Mutating a minibinder against Caldicellulosiruptor CheW

The target was the chemotaxis protein CheW from Caldicellulosiruptor, possibly a single domain of it: MEQYLIFRLADEHYGLNVNNIENIEKLMPITRVPHTKEYVKGVINLRGEIVPVIDLREKIGVEKEDFGEETRILIVNWKSEFKVGLIIDEVLDVVYLSKEDFDQATRDRNEFKFSIAKYNGLLINIINLEDVLFEKTEEV

The starting binder had 65 residues: MNFSLKEEIQVLGKLSQKETKEVGTEGDPEKQIKLLEKYAEKHKNDPEKHIGWMYLAERAKKEAQ

Structure prediction before any mutation:
Amino acid sequence: MEQYLIFRLADEHYGLNVNNIENIEKLMPITRVPHTKEYVKGVINLRGEIVPVIDLREKIGVEKEDFGEETRILIVNWKSEFKVGLIIDEVLDVVYLSKEDFDQATRDRNEFKFSIAKYNGLLINIINLEDVLFEKTEEV
Amino acid sequence: MNFSLKEEIQVLGKLSQKETKEVGTEGDPEKQIKLLEKYAEKHKNDPEKHIGWMYLAERAKKEAQ
Repeated sequence: MEQYLIFRLADEHYGLNVNNIENIEKLMPITRVPHTKEYVKGVINLRGEIVPVIDLREKIGVEKEDFGEETRILIVNWKSEFKVGLIIDEVLDVVYLSKEDFDQATRDRNEFKFSIAKYNGLLINIINLEDVLFEKTEEV
Repeated sequence: MNFSLKEEIQVLGKLSQKETKEVGTEGDPEKQIKLLEKYAEKHKNDPEKHIGWMYLAERAKKEAQ
């Protein structure tokens, strides 16, 4: 049984294991860095630390909503190697999921494959951060 | 030079905030390339910063072609 942050991207529900999430920040000014990958929106100054920010909606290929009051930046500290912020549309809940909550089926979106969890009648697309951050390139 | 997302995130996190802001607010493409080259040269003895600025400069020149 592990704890997951449940959040919204557009009209879909997603989950991320909280072990990778250092903090949840409100949207703050993003300094554009030109000539980066399109979904890398720039950097933020998080209490004196420069943290690159990606738009998770663009990375996964979900339709973008305008930023709003509910927009958050998930601060991920990946194995103490680097920090990255992930823009999401809304934080919904933090829940415990066990193996019984997971469907055997997966869902594909573009090059991403999501495990599916069922929680309170909702289908939750479980994101593996490694797949998002390192691109699924097992065909090396 | 073609970076993975992880590589790009790592280099961007090492760059000076002040220099990054200056580059990001420059609207003239030719001046922006000159700034990127300036910062790559300025940090030539700091491998982590140098490669980050070189990466962005190379992409800027390709996009200008």

The site combined the target's loop from T31 to V40, strand residues including I50, P52 and F82, and a helical patch at L133 and F134. The binder's first helix reached across these features, while its other three gathered mainly around the loop. Both the structures and the effects of each mutation were inferred by computation, not measured. Each round changed one residue of the parent, the best design so far.

Round 1 tested L5F in the first helix, where leucine lay against the target's K37, Y39, I54, K59 and L133. The prediction hardly moved, and the parent was kept. Phenylalanine traded K37 and K59 for F82, F134 and a backbone hydrogen bond to E135. This greasy patch apparently accommodated either hydrophobic shape.

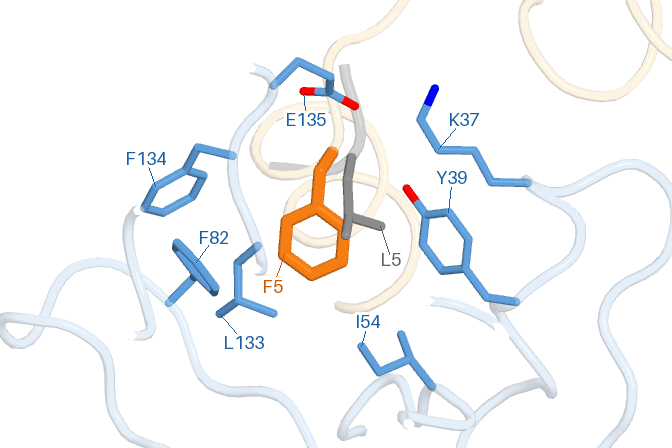
L5F is shown near the target's Y39, I54, F82, L133 and F134, with the old side chain gray, the new one orange and target residues blue. Here and below, any dashes link polar atoms that lie close in one sampled model; the discussion ignores those that don't recur across predictions.

Round 2 made E8D in the same helix. Glutamate had touched the target's T36 and K37 and hydrogen-bonded to the K37 backbone. A large predicted loss followed, and the variant could not be placed reliably on the target. Aspartate has the same charge but is one carbon shorter, so it may have fallen short of that backbone.

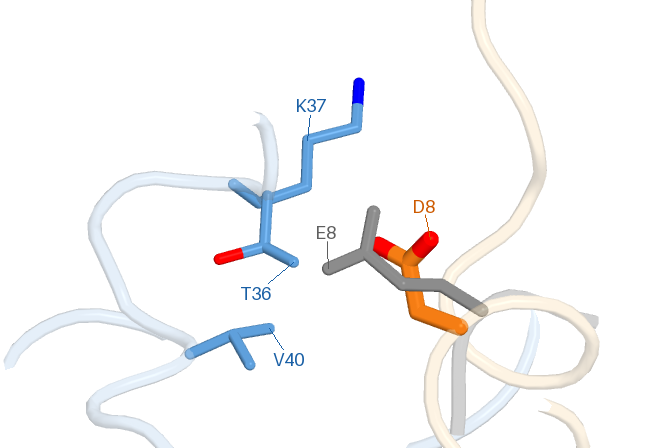
E8D is shown with the target's T36, K37 and V40.

In round 3, L5K put a charge in place of the leucine between the target's Y39, I54 and L133. The predicted loss was large. Lysine found no lasting contact, and although the binder's I9 picked up L133, its F3 and R59 lost hydrogen bonds to K37 and T36. A patch that accepted leucine and phenylalanine probably rejected a positive charge, especially with the target's K37 and K59 nearby.

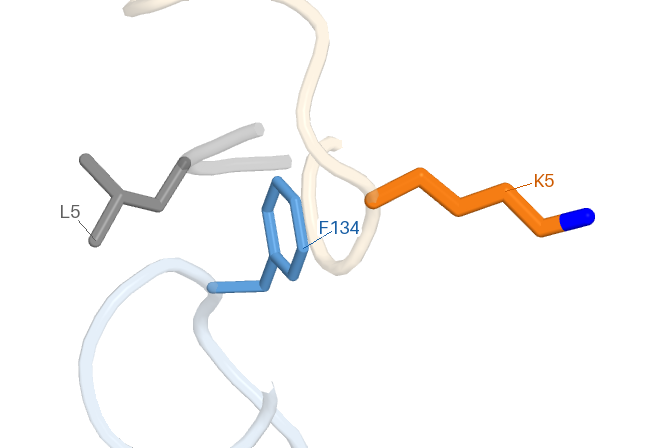
L5K is shown with the target's F134, the old binder laid onto the new pose.

Round 4 tried L56E in the fourth helix, where leucine rested on the target's V33. This brought a steep predicted loss, with no trustworthy binding arrangement. Burying a carboxylate against valine was likely costly, though the binder's own packing may also have suffered.

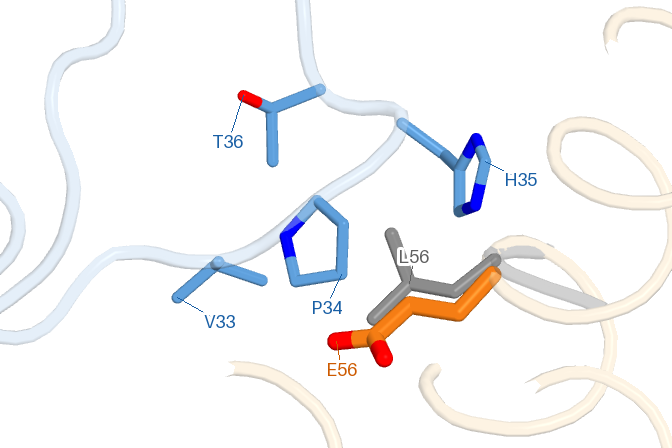
L56E is shown with the target's V33, P34, H35 and T36, the variant laid onto the earlier design's pose.

Round 5 returned to the first helix with K6Q. Lysine had formed a salt bridge with the target's E81 and leaned on F82 and F134. There was no real predicted change, so the parent stayed. Glutamine kept both aromatic contacts without the salt bridge, suggesting that the charge pair contributed little.

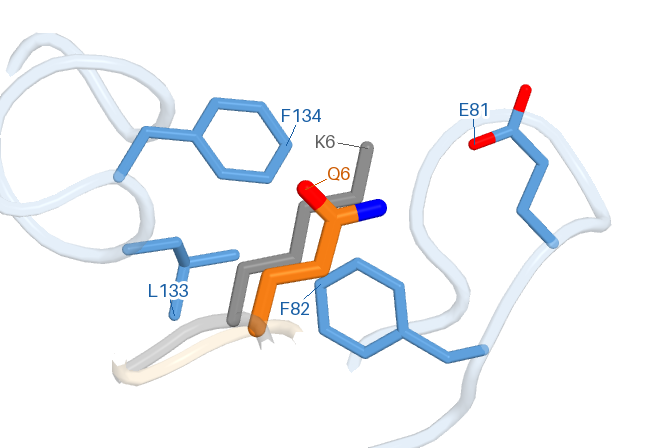
K6Q is shown with the target's E81, F82, L133 and F134.

The mutation in round 6 was Q10L, a turn farther along, where glutamine touched only the target's F82. The prediction was essentially level, and glutamine was retained. Leucine made the same contact, so extra hydrophobicity seemed to offer little at this spot.

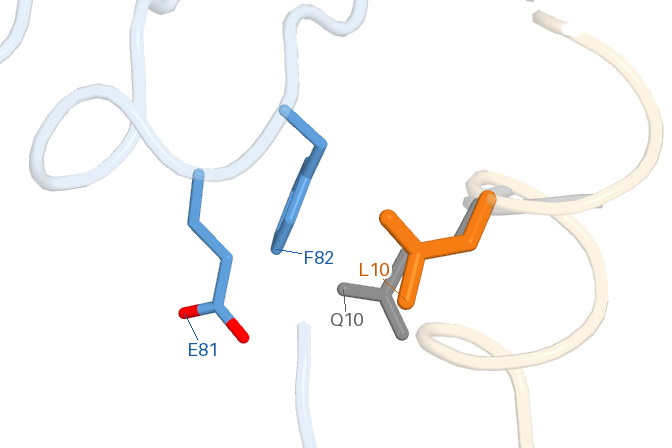
Q10L is shown with the target's E81 and F82.

Round 7 introduced L12F, enlarging a first-helix leucine that sat against the target's T36 and P52. The result was a large predicted loss. The ring touched V33, T36 and V40 but left P52, while the binder's Q17 gained T31 and its R59 lost the hydrogen bond to T36. Phenylalanine probably fitted this space poorly and shifted the binder against the loop.

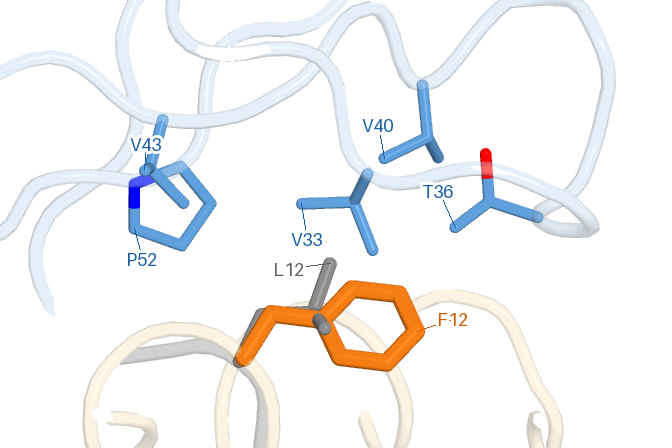
L12F is shown with the target's V33, T36, V40, V43 and P52.

Round 8 made K6R, replacing the lysine beside the target's E81, F82 and F134. It came out about even with the parent and was not adopted. Arginine preserved the salt bridge and both aromatic contacts, while the binder's L5 lost touch with the target's K59. Three long polar side chains had now performed alike here, charged or not.

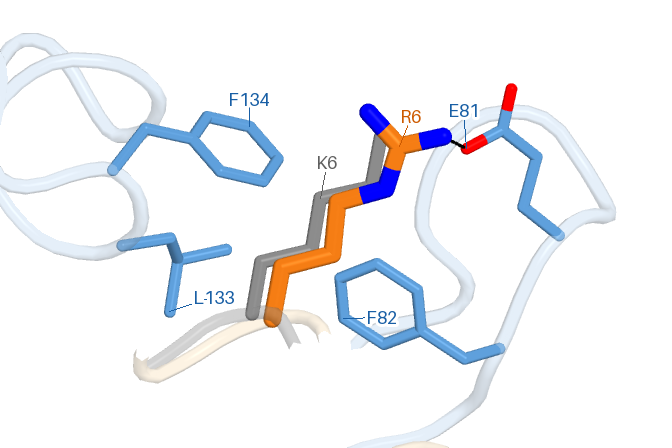
K6R is shown with the target's E81, F82, L133 and F134.

In round 9, E8I replaced the glutamate bonded to the target's K37 backbone. The design suffered a heavy predicted loss. Isoleucine touched K37 alone, the binder's F3 and L5 both lost that residue, and its R59 lost the bond to T36. Since isoleucine's side chain cannot hydrogen-bond and aspartate's is short, both results suggested that glutamate's reach and polar tip held the loop in register.

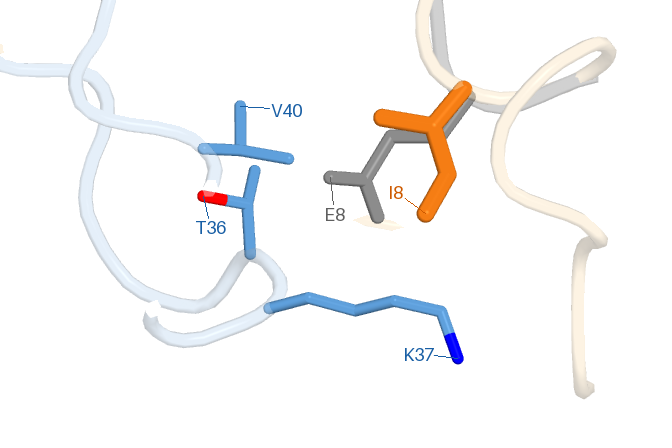
E8I is shown with the target's T36, K37 and V40.

Round 10 tested K6A, trimming the lysine that paired with the target's E81 and lay on F82 and F134. This produced a predicted gain, and K6A entered the parent. Alanine still touched both rings, and its backbone now hydrogen-bonded to the backbone of L133. A small, helix-favoring residue may have let the start of the helix settle closer to the target.

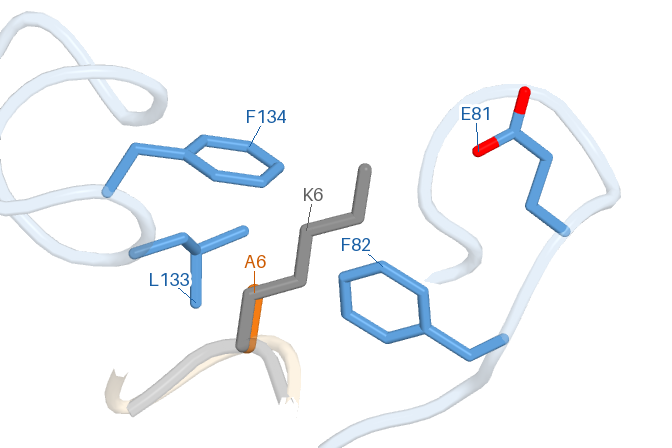
K6A is shown with the target's E81, F82, L133 and F134.

Round 11 reversed a fourth-helix charge with R59E. Arginine had packed against the target's H35 and hydrogen-bonded to the backbones of H35 and T36. A predicted loss resulted. Glutamate kept the packing but neither bond, plausibly because a carboxylate cannot donate hydrogen bonds to backbone carbonyls.

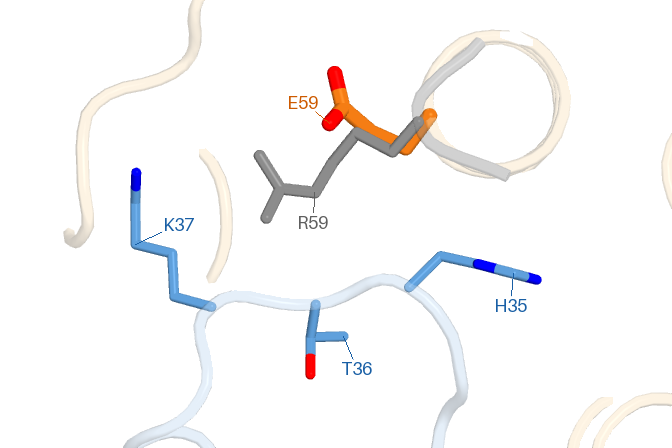
R59E is shown with the target's H35, T36 and K37.

Round 12 moved one residue along to A60L, where alanine also touched the target's H35. Here the predicted loss was large. Leucine still met H35, and the binder's R59 now lay close to the target's like-charged K37. The added bulk probably crowded the histidine and disturbed its neighbors.

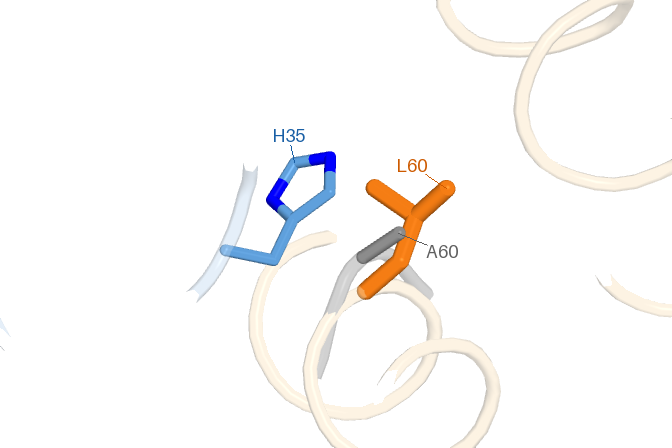
A60L is shown with the target's H35.

Round 13 made Q17M in the second helix. Glutamine had hydrogen-bonded to the target's N45 and touched N45 and I50. The outcome was a predicted gain, and methionine was carried forward. It gave up the hydrogen bond but spread across T31, V43, I44, N45 and I50, while the binder's G24 gained a backbone hydrogen bond to the target's R32. A flexible nonpolar chain seemed to suit this largely hydrophobic surface better than an amide.

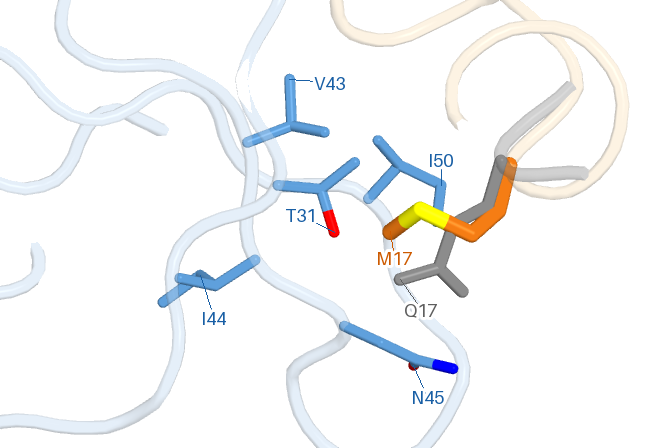
Q17M is shown with the target's T31, V43, I44, N45 and I50.

Round 14 tried L12M at the leucine against the target's T36 and P52. It gave a large predicted loss. Methionine kept both contacts and added V33, V40, G42 and V43, but the binder's G24 and R59 lost their hydrogen bonds to R32 and T36. Touching more residues did not mean fitting better. Like phenylalanine, methionine reaches farther than leucine and may have displaced the loop.

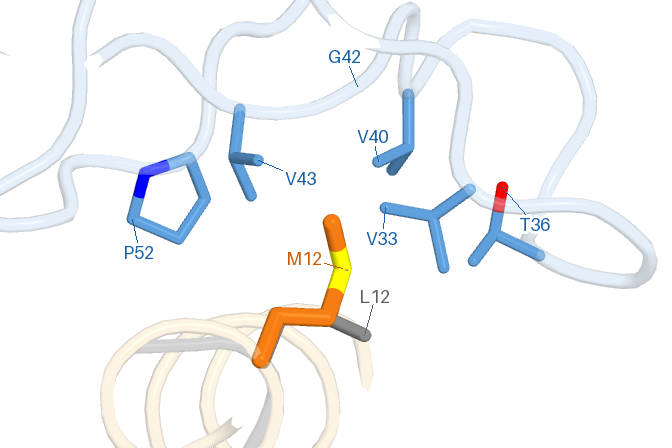
L12M is shown with the target's V33, T36, V40, G42, V43 and P52.

Round 15 repeated E8D on the updated parent, shortening the glutamate that bonded to the target's K37 backbone. Once again the predicted loss was large. Aspartate formed a salt bridge with K37 instead of the backbone bond. The binder's S4 and L5 gained F134 and V132, but L5 lost K37, and G24 and R59 lost their bonds to R32 and T36. The helix appeared to slide away from the loop, which charge pairing did not offset.

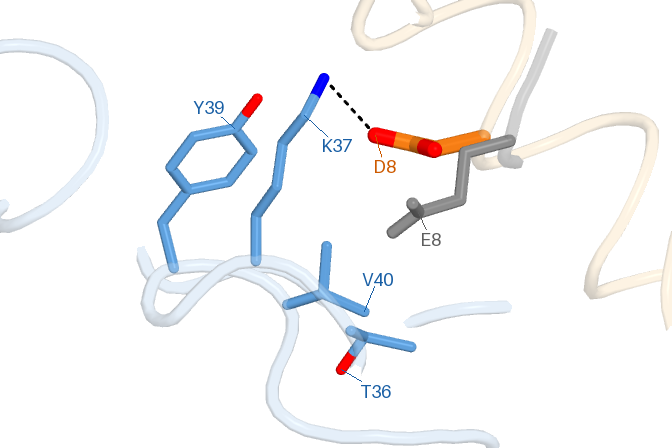
E8D is shown with the target's T36, K37, Y39 and V40.

In round 16, T20I altered a second-helix threonine resting on the target's V33. A predicted gain made this the new parent. Isoleucine touched the same valine, and the binder's G24 lost its bond to R32, so the contacts alone did not explain the gain. Replacing a hydroxyl with hydrocarbon probably gave a better match to valine.

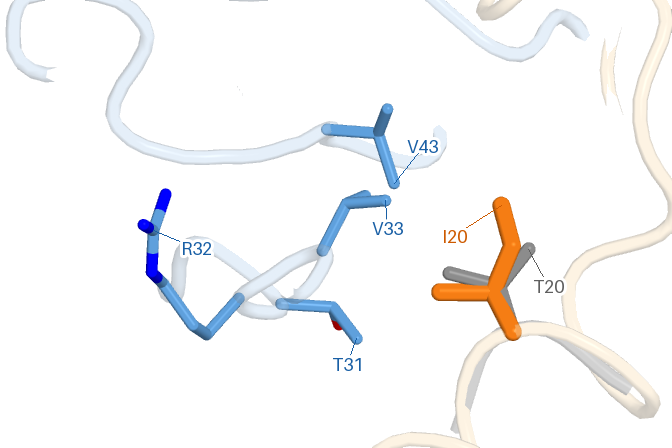
T20I is shown with the target's T31, R32, V33 and V43.

Round 17 tested A60T at the alanine facing the target's H35. Predicted binding showed a sharp loss. Threonine still touched H35, and no altered contact accounted for the drop. Taken with leucine's result, this suggested room for little more than a methyl group, although threonine also favors helices less.

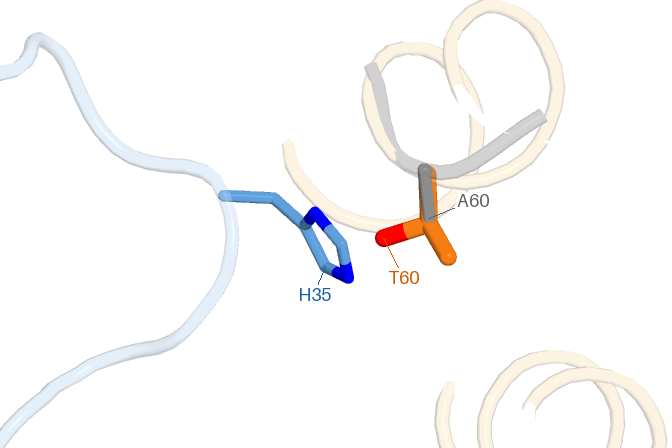
A60T is shown with the target's H35.

Round 18 made R59S, shrinking the arginine bonded to the target's H35 and T36 backbones. The prediction was about unchanged, and arginine stayed. Serine kept the packing and the hydrogen bond at H35 without reaching T36. Compared with glutamate, this suggested that a donor for H35 mattered more than length or positive charge.

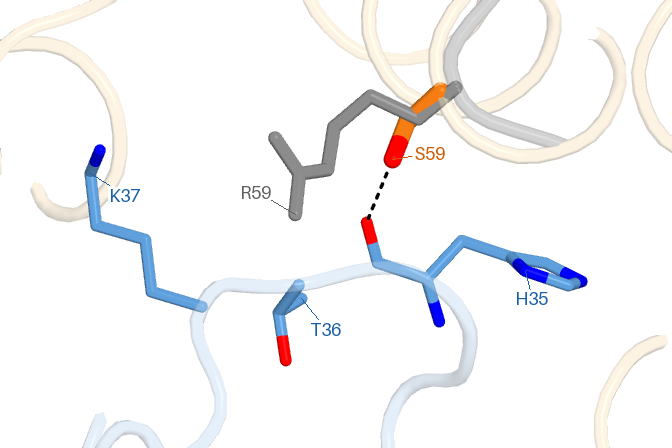
R59S is shown with the target's H35, T36 and K37.

Round 19 tried A6Q, where alanine now touched the target's F82, L133 and F134 and shared a backbone hydrogen bond with L133. No clear predicted change emerged, so alanine remained. Glutamine lost the packing on L133 but kept the rings and the bond. Smallness was therefore not essential in this parent, and the backbone bond may have mattered more.

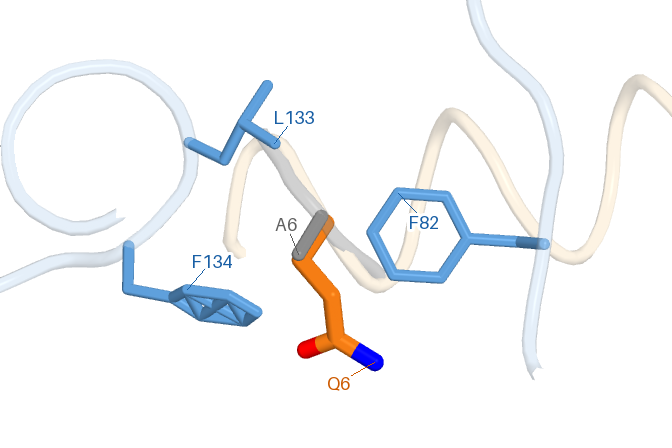
A6Q is shown with the target's F82, L133 and F134.

The best design carried K6A, Q17M and T20I, a large predicted gain over the start, with a confidently modelled interface: MNFSLAEEIQVLGKLSMKEIKEVGTEGDPEKQIKLLEKYAEKHKNDPEKHIGWMYLAERAKKEAQ

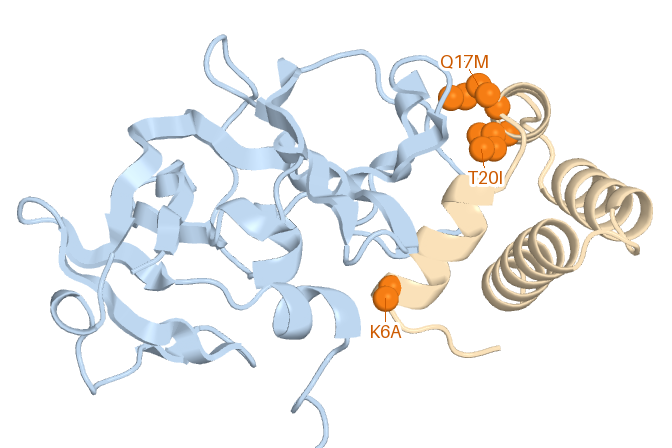
The final complex is shown with the target pale blue, the binder pale orange and the side chains that differ from the start as orange spheres.

The predictions favored a binder that held the target's H35 to K37 backbone precisely and covered the surrounding hydrophobic surface. On the binder, that meant glutamate at 8 for K37, a hydrogen-bond donor such as arginine or serine at 59, and alanine at 60 against H35. The favored nonpolar residues were leucine or phenylalanine at 5, leucine at 12 and 56, methionine at 17 over V43 and I50, and isoleucine at 20 against V33. Position 6 did well with alanine and needed no salt bridge, while 10 accepted glutamine or leucine. The predictions argued against lysine at 5, glutamate at 56 or 59, a shorter or nonpolar residue at 8, and longer side chains at 12 or 60.